# Minibinder variants against a Fulvivirga VOC family protein

Target, a VOC family protein from Fulvivirga: MKKLLIIPILLIAGMLNAQTFDFELDHTAVVVTDLDKSVAFYKDVLQLKEIKAPGDKEKIRWFTLGNFDQLHLIKADEMPDIKTRSVHFSLNTQKFDAFVASLESKGVIYTDWPGENFKQSKRPDGVRQVYIQDPDGNWIELNDAKYPSK

Starting binder: NIIEILEEIIEELNKILDIIRKEYRKSLGENLEKPKKYVKIVRAISKVKDDVKELLKKEKANQ

Modelled complex:
């Protein structure tokens, strides 16, 4: 009597490598209407370091956010109608109290998450946060979140 | 009634703050002194709004 040998298909399928794409953050961008005013704001209020952008500097200006991450300012003639605080980017600092004090001295309005002027909010995980707007009303969250290096 | 009046005052103060914040934002990135004048106005109005909100809270608690 001949026995049929069946090779299990699951063994062959287990040899295939799963495809991953390994995305990392590269940059975020905001739309601005006056590049010179906006560059001054991000330099003076957030102390961001401008870096060389490719192309026409009358249309695009770049900042480093550290660790090769970038903020891009992109010029447009007009802004969208609605600036909701739910649409924002965020930066953290371990010098949060000093930063908030600097907002006071530089004449910058900040709010808590509900939008009340000159107040802070705290996330359920204990992270303190404030929100500011740039000249075009783009929202930015500044917080004291701390993560392991790398 | 007083609760409705207080709620209406808060709504109008928010509208005034929105107008002032638009002008404040236009002054950003020019120099540091121009925004500070708008900030003083926003602080004063926000203080009044906070006081009115506290009055409203007390009136609701007395119901």
């Amino acid at each position: 009597m001949k026995k049929l040998l069946i090779i299990p298909i699951l063994l062959i399928a287990g040899m295939l490598n799963a495809q991953t794409f390994d995305f990392e953050l590269d940059h975020t961008a905001v739309v601005v209407t006056d590049l010179d005013k906006s560059v001054a704001f991000y330099k003076d209020v957030l102390q961001l370091k401008e870096i060389k952008a490719p192309g026409d500097k009358e249309k695009i200006r770049w900042f480093t956010l550290g660790n090769f991450d970038q903020l891009h300012l992109i010029k447009a003639d007009e802004m969208p109608d609605i600036k909701t605080r739910s649409v924002h980017f965020s930066l953290n600092t371990q010098k949060f109290d000093a930063f908030v004090a600097s907002l006071e001295s530089k004449g910058v309005i900040y709010t808590d998450w509900p939008g009340e002027n000159f107040k802070q909010s705290k996330r359920p995980d204990g992270v303190r946060q404030v929100y500011i707007q740039d000249p075009d009303g783009n929202w930015i969250e500044l917080n004291d979140a701390k993560y392991p290096s790398k | 009634n007083i609760i409705e009046i207080l709620e209406e005052i808060i709504e109008e103060l928010n509208k005034i703050l929105d107008i002032i914040r638009k002008e404040y934002r236009k002054s950003l990135g020019e120099n540091l002194e121009k925004p500070k004048k708008y900030v003083k106005i926003v602080r004063a109005i926000s203080k009044v709004k906070d006081d009115v909100k506290e009055l409203l809270k007390k009136e609701k608690a007395n119901q």

Every structure and outcome here is a computed prediction, not a laboratory measurement.

Variant 1. Put simply, Glu7→Arg with Leu32→Arg is predicted to make the binder hold the target more tightly. In helix 2, Leu32 only grazes target Lys106, whereas Arg32 rests against it and forms a salt bridge with target Asp44. That charge pair plausibly explains the gain, since position 7 in helix 1 makes no lasting contact either way. Both swaps carry forward as the current lead.

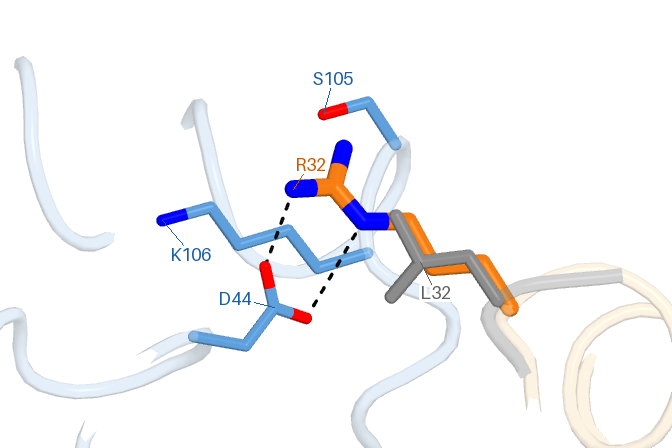
Leu32→Arg, with the old side chain in gray, the new in orange, and target Asp44, Ser105 and Lys106 in blue. Throughout, dashed lines are the polar contacts of just the one model drawn; some don't hold up in repeat predictions, and the text doesn't count them.

Variant 2. For Tyr24→Thr with Pro35→Ala, predicted binding goes down. Tyr24, in helix 1, lies against target Val108 and Ile109 and hydrogen-bonds to the Ile109 backbone; threonine keeps only the Ile109 packing. Ala35 meets target Gly107 as proline does, so leaving position 24 without a backbone partner may be the cost.

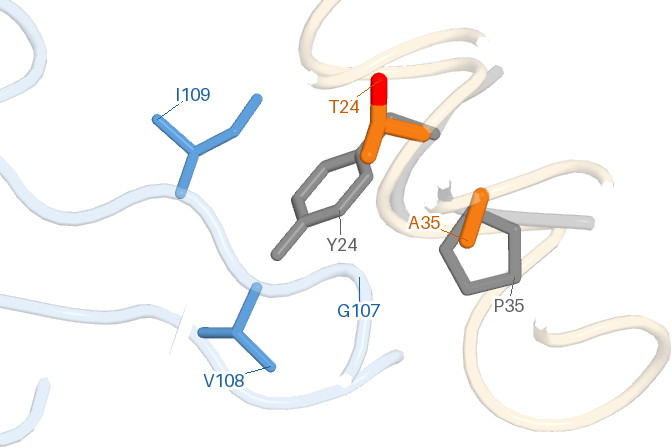
Tyr24→Thr and Pro35→Ala beside target Gly107, Val108 and Ile109.

Variant 3. Adding Lys26→Trp and Gly29→Trp should make binding much weaker. Position 26 loses its backbone hydrogen bond to target Lys37, and Trp29 merely brushes the target. Binder Glu30, Arg32 and Pro35 also lose packing, suggesting that the loop region accommodates these bulky rings poorly.

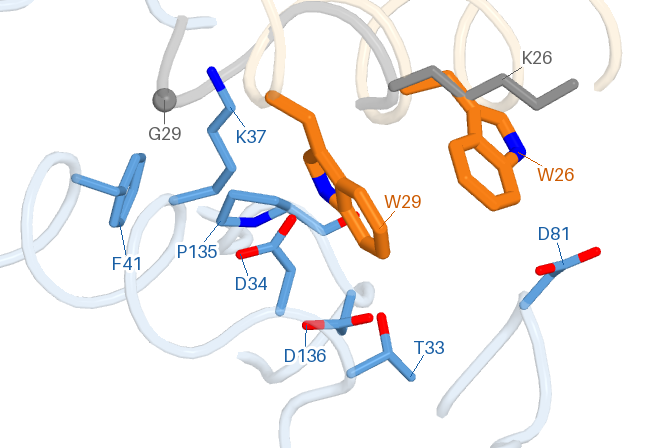
Lys26→Trp and Gly29→Trp near target Lys37, Phe41 and Pro135.

Variant 4. When introduced together, Arg43→Ile and Asp50→Tyr severely impair modelled binding. Ile43 still touches target Phe118 but cannot replace arginine's salt bridge to target Glu104. Tyr50 gives up the bridge to target Lys119 and finds no stable partner. Removing two charge pairs from helix 2 probably explains the drop.

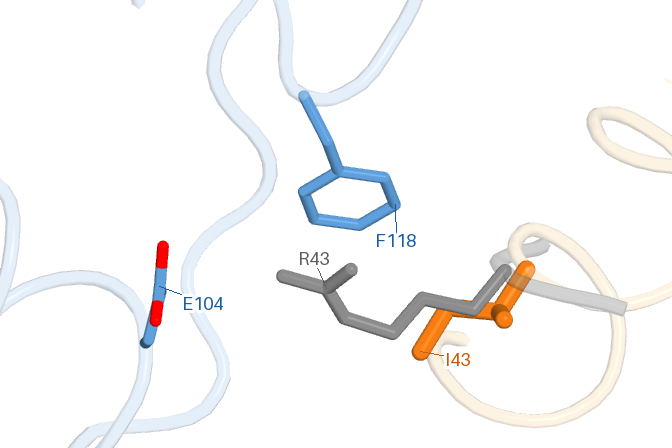
Arg43→Ile with target Glu104 and Phe118.

Variant 5. Lys26→Ile with Lys49→Leu is expected to make the binder stick less tightly. Ile26 preserves the backbone hydrogen bond to target Lys37, but uncharged Leu49 loses the salt bridge to target Glu116. Lost packing at binder positions 30, 32 and 35 may contribute too.

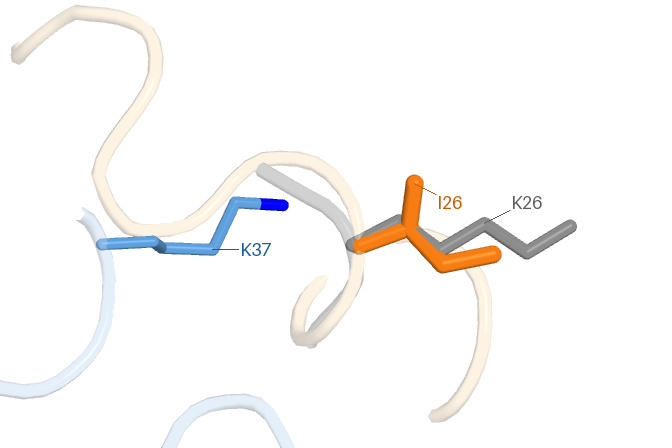
Lys26→Ile beside target Lys37.

Variant 6. With Arg25→His and Lys36→Leu, the predicted direction of binding is downward. The shorter His25 keeps a hydrogen bond to target Gln133 but no longer reaches target Gly137. Leu36 trades a hydrogen bond to the target's Ser105 backbone for contact with its Gly107. The binder's loop also lets go of target Phe41 and Lys37, so several losses could be responsible.

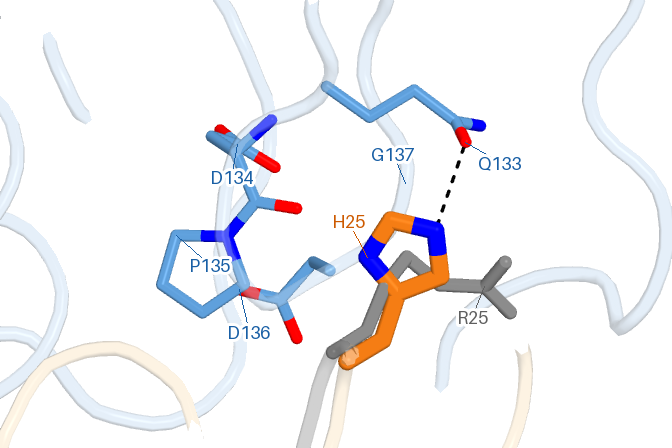
Arg25→His with target Gln133, Pro135 and Gly137.

Variant 7. Adding Leu28→Phe and Asp50→Asn should weaken binding. In the loop, Phe28 sits against target Phe41 and Pro135 as leucine does. Neutral Asn50 loses the salt bridge to target Lys119, and binder Glu30 loses its bridge to target Lys37. These losses apparently outweigh any relief from repulsion between Asp50 and target Glu116.

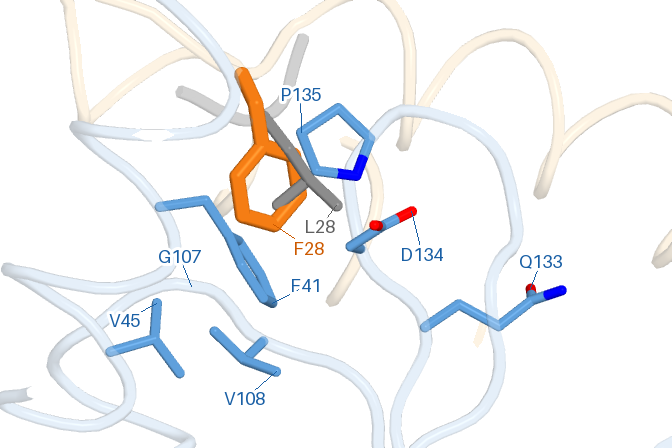
Leu28→Phe near target Phe41 and Pro135.

Variant 8. Introduced into the current lead, Arg21→Lys and Leu28→His impair predicted binding. From helix 1, Arg21's branched tip hydrogen-bonds to target Asn117 and Gln133; lysine keeps only the Asn117 bond, while touching target Ile109. His28 retains leucine's partners but brings a polar ring to a hydrophobic patch, and binder Glu30 parts from target Lys37. Either swap could be at fault.

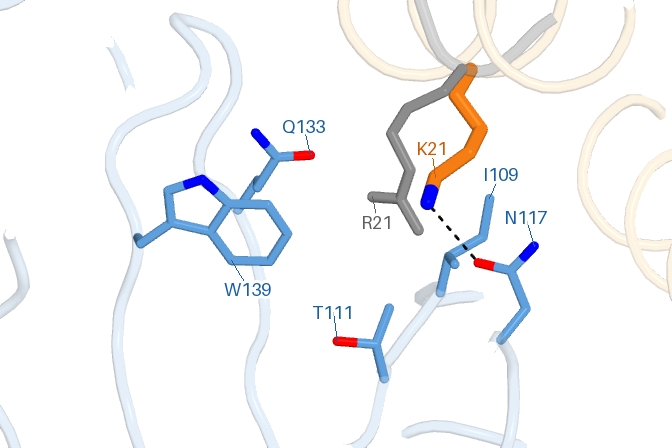
Arg21→Lys with target Ile109, Asn117 and Gln133.

Variant 9. Put simply, Tyr24→Phe with Gly29→Gln is predicted to loosen binding greatly. Phe24 keeps the ring packing but lacks the hydroxyl that bonds to the target's Ile109 backbone. Gln29 settles against target Pro135, while binder Leu28 loses that contact and binder Lys26 loses its bond to target Lys37. The loop may need glycine's small size or flexibility.

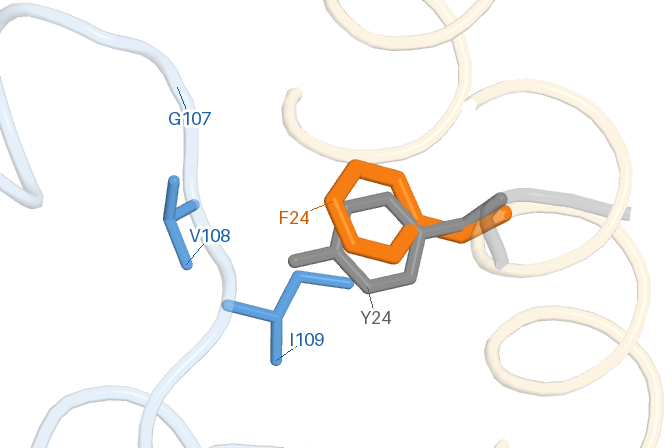
Tyr24→Phe beside target Gly107, Val108 and Ile109.

Variant 10. For Arg25→Asn, Lys36→His and Asp50→Gln together, computed binding falls. Asn25 holds target Gln133 but loses target Gly137. His36 lies along target Ser105 to Gly107 without lysine's hydrogen bond, and Gln50 reduces the salt bridge with target Lys119 to a hydrogen bond. Shorter reach at 25 and lost charge at 50 are plausible causes.

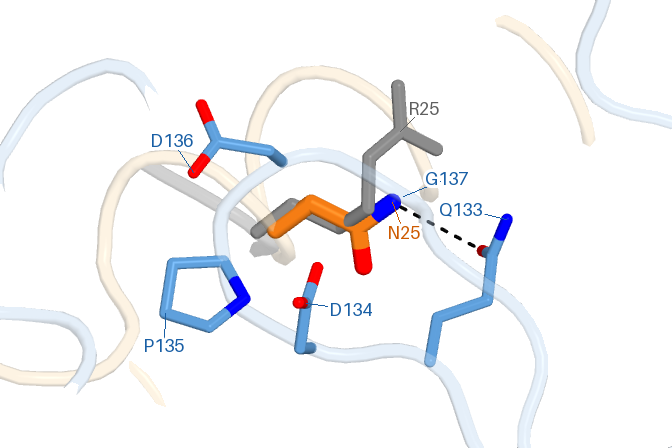
Arg25→Asn with target Gln133, Pro135 and Gly137.

Variant 11. Adding Lys26→Asp and Arg43→Tyr should make binding weaker. Asp26 keeps the backbone bond to target Lys37, although binder Glu30 loses its salt bridge there. Tyr43 stays against target Phe118 but forfeits the bridge to target Glu104, again suggesting that packing alone is insufficient at 43.

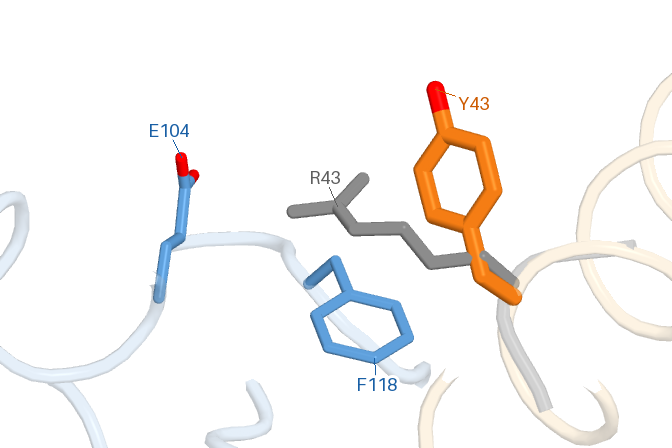
Arg43→Tyr with target Glu104 and Phe118.

Variant 12. When introduced together, Tyr24→Gln and Lys36→Leu have essentially no effect on predicted binding. Gln24 still touches target Ile109 and moves its hydrogen bond to the target's Gly107 backbone, so the aromatic ring appears dispensable. Leu36 contacts target Ser105 and Gly107 without lysine's hydrogen bond. Gains and losses may cancel, and the current lead remains variant 1.

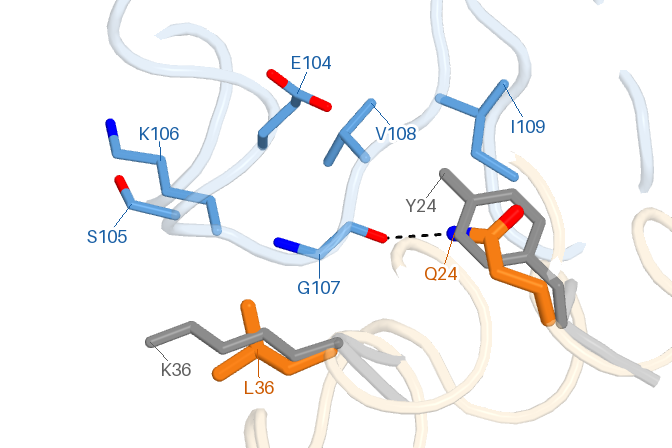
Tyr24→Gln and Lys36→Leu near target Ser105, Gly107 and Ile109.

Variant 13. Ser46→Leu with Asp50→Asn is expected to make the binder stick far less tightly. In helix 2, Leu46 replaces serine's hydrogen bond to target Asn117 with packing against that residue and target Phe118. Asn50 again loses the bridge to target Lys119. The drop exceeds that of variant 7, hinting that a small polar residue matters at 46.

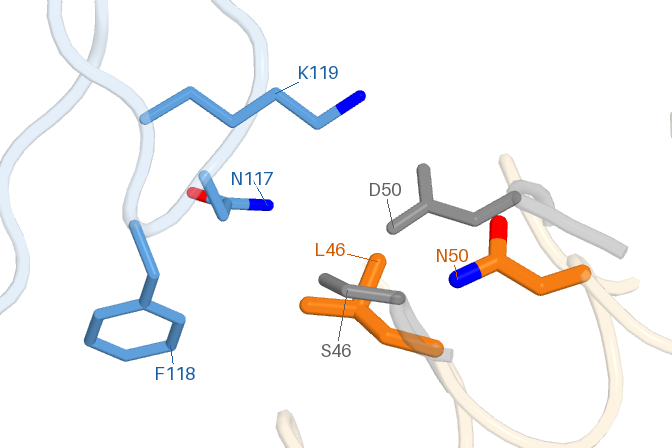
Ser46→Leu and Asp50→Asn with target Asn117, Phe118 and Lys119.

Variant 14. With Tyr24→Lys and Arg32→Trp, predicted binding drops sharply. The swaps remove the side chains that bond to the target's Ile109 backbone and pair with its Asp44. This binder cannot be placed reliably on the target, so no new contacts are available to explain the result.

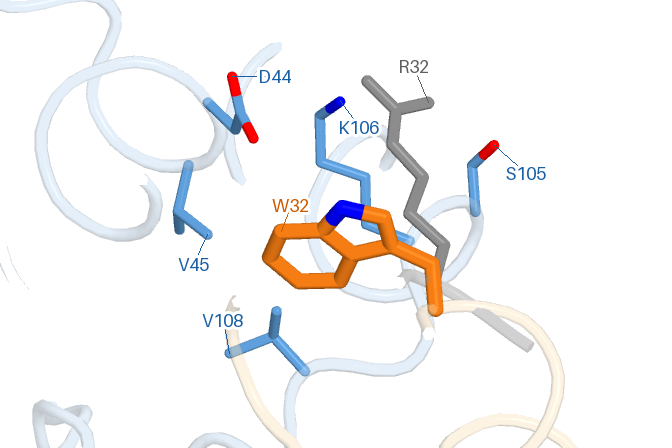
Arg32→Trp near target Asp44 and Lys106.

Variant 15. Adding Glu11→Ser, Pro35→Ala and Lys53→Arg should make binding tighter. Position 11 makes no lasting contact, Ala35 still meets target Gly107, and Arg53 keeps lysine's salt bridge to target Glu116. Binder Val39 gains packing with target Glu104 and Val108, while binder Lys36 loses its hydrogen bond. The contacts single out no clear cause. All three swaps join the current lead.

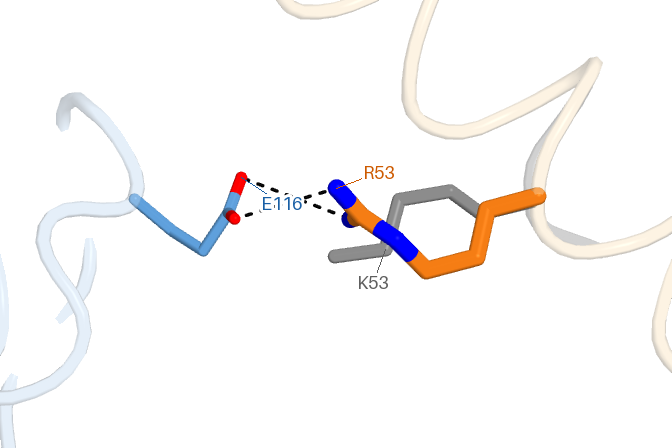
Lys53→Arg beside target Glu116.

Variant 16. Introduced into this new lead, Tyr24→Asn and Lys36→Val improve predicted binding. Asn24 gives up target Val108, stays against target Ile109 and shifts its hydrogen bond to the target's Gly107 backbone. Val36 keeps contact with target Ser105 but not Gly107, and binder Arg25 regains a hydrogen bond to target Gln133. Compact side chains may fit well here, though neither swap is tested alone. Both are kept.

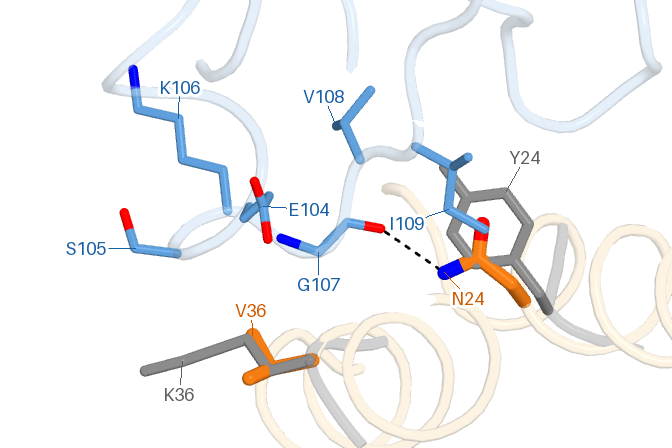
Tyr24→Asn and Lys36→Val near target Ser105, Gly107 and Ile109.

Variant 16 is the best design overall, with a confidently modelled interface and predicted binding far better than at the start. It carries Glu7→Arg, Glu11→Ser, Tyr24→Asn, Leu32→Arg, Pro35→Ala, Lys36→Val and Lys53→Arg.

Final binder: NIIEILREIISELNKILDIIRKENRKSLGENREKAVKYVKIVRAISKVKDDVRELLKKEKANQ

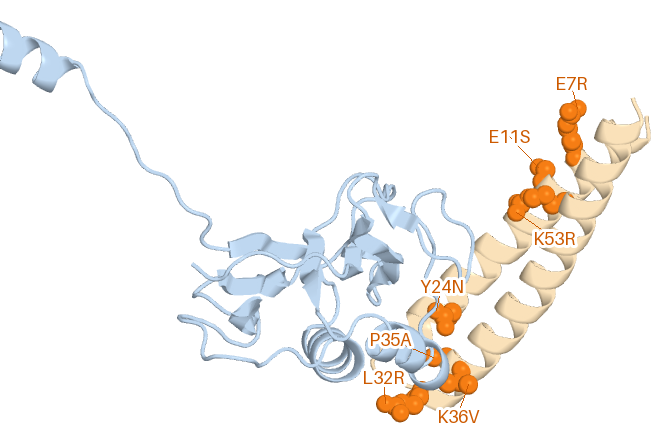
The final complex, with the target in pale blue, the binder in pale orange and side chains that differ from the start as orange spheres.

Against this target, the predictions favor a small hydrophobic center surrounded by matched charges. Binder Val39 and Val42 cover the target's Val108, Ile109 and Phe118, while binder Leu28 meets its Phe41 and Pro135. Positive binder residues pair with target acids: Arg32 with Asp44, Arg43 with Glu104, and Lys49 and Arg53 with Glu116. Binder Glu30 and Asp50 pair with target Lys37 and Lys119, respectively.

They also favor long arginines at binder positions 21 and 25 near target Gln133, a side chain at 24 that hydrogen-bonds to the target backbone, serine at 46 for target Asn117, and compact residues at 35 and 36. They disfavor bulk at binder Gly29, neutral replacements at 32, 43, 49 or 50, and leucine at 46. Because every variant combines swaps, each of these preferences remains an inference.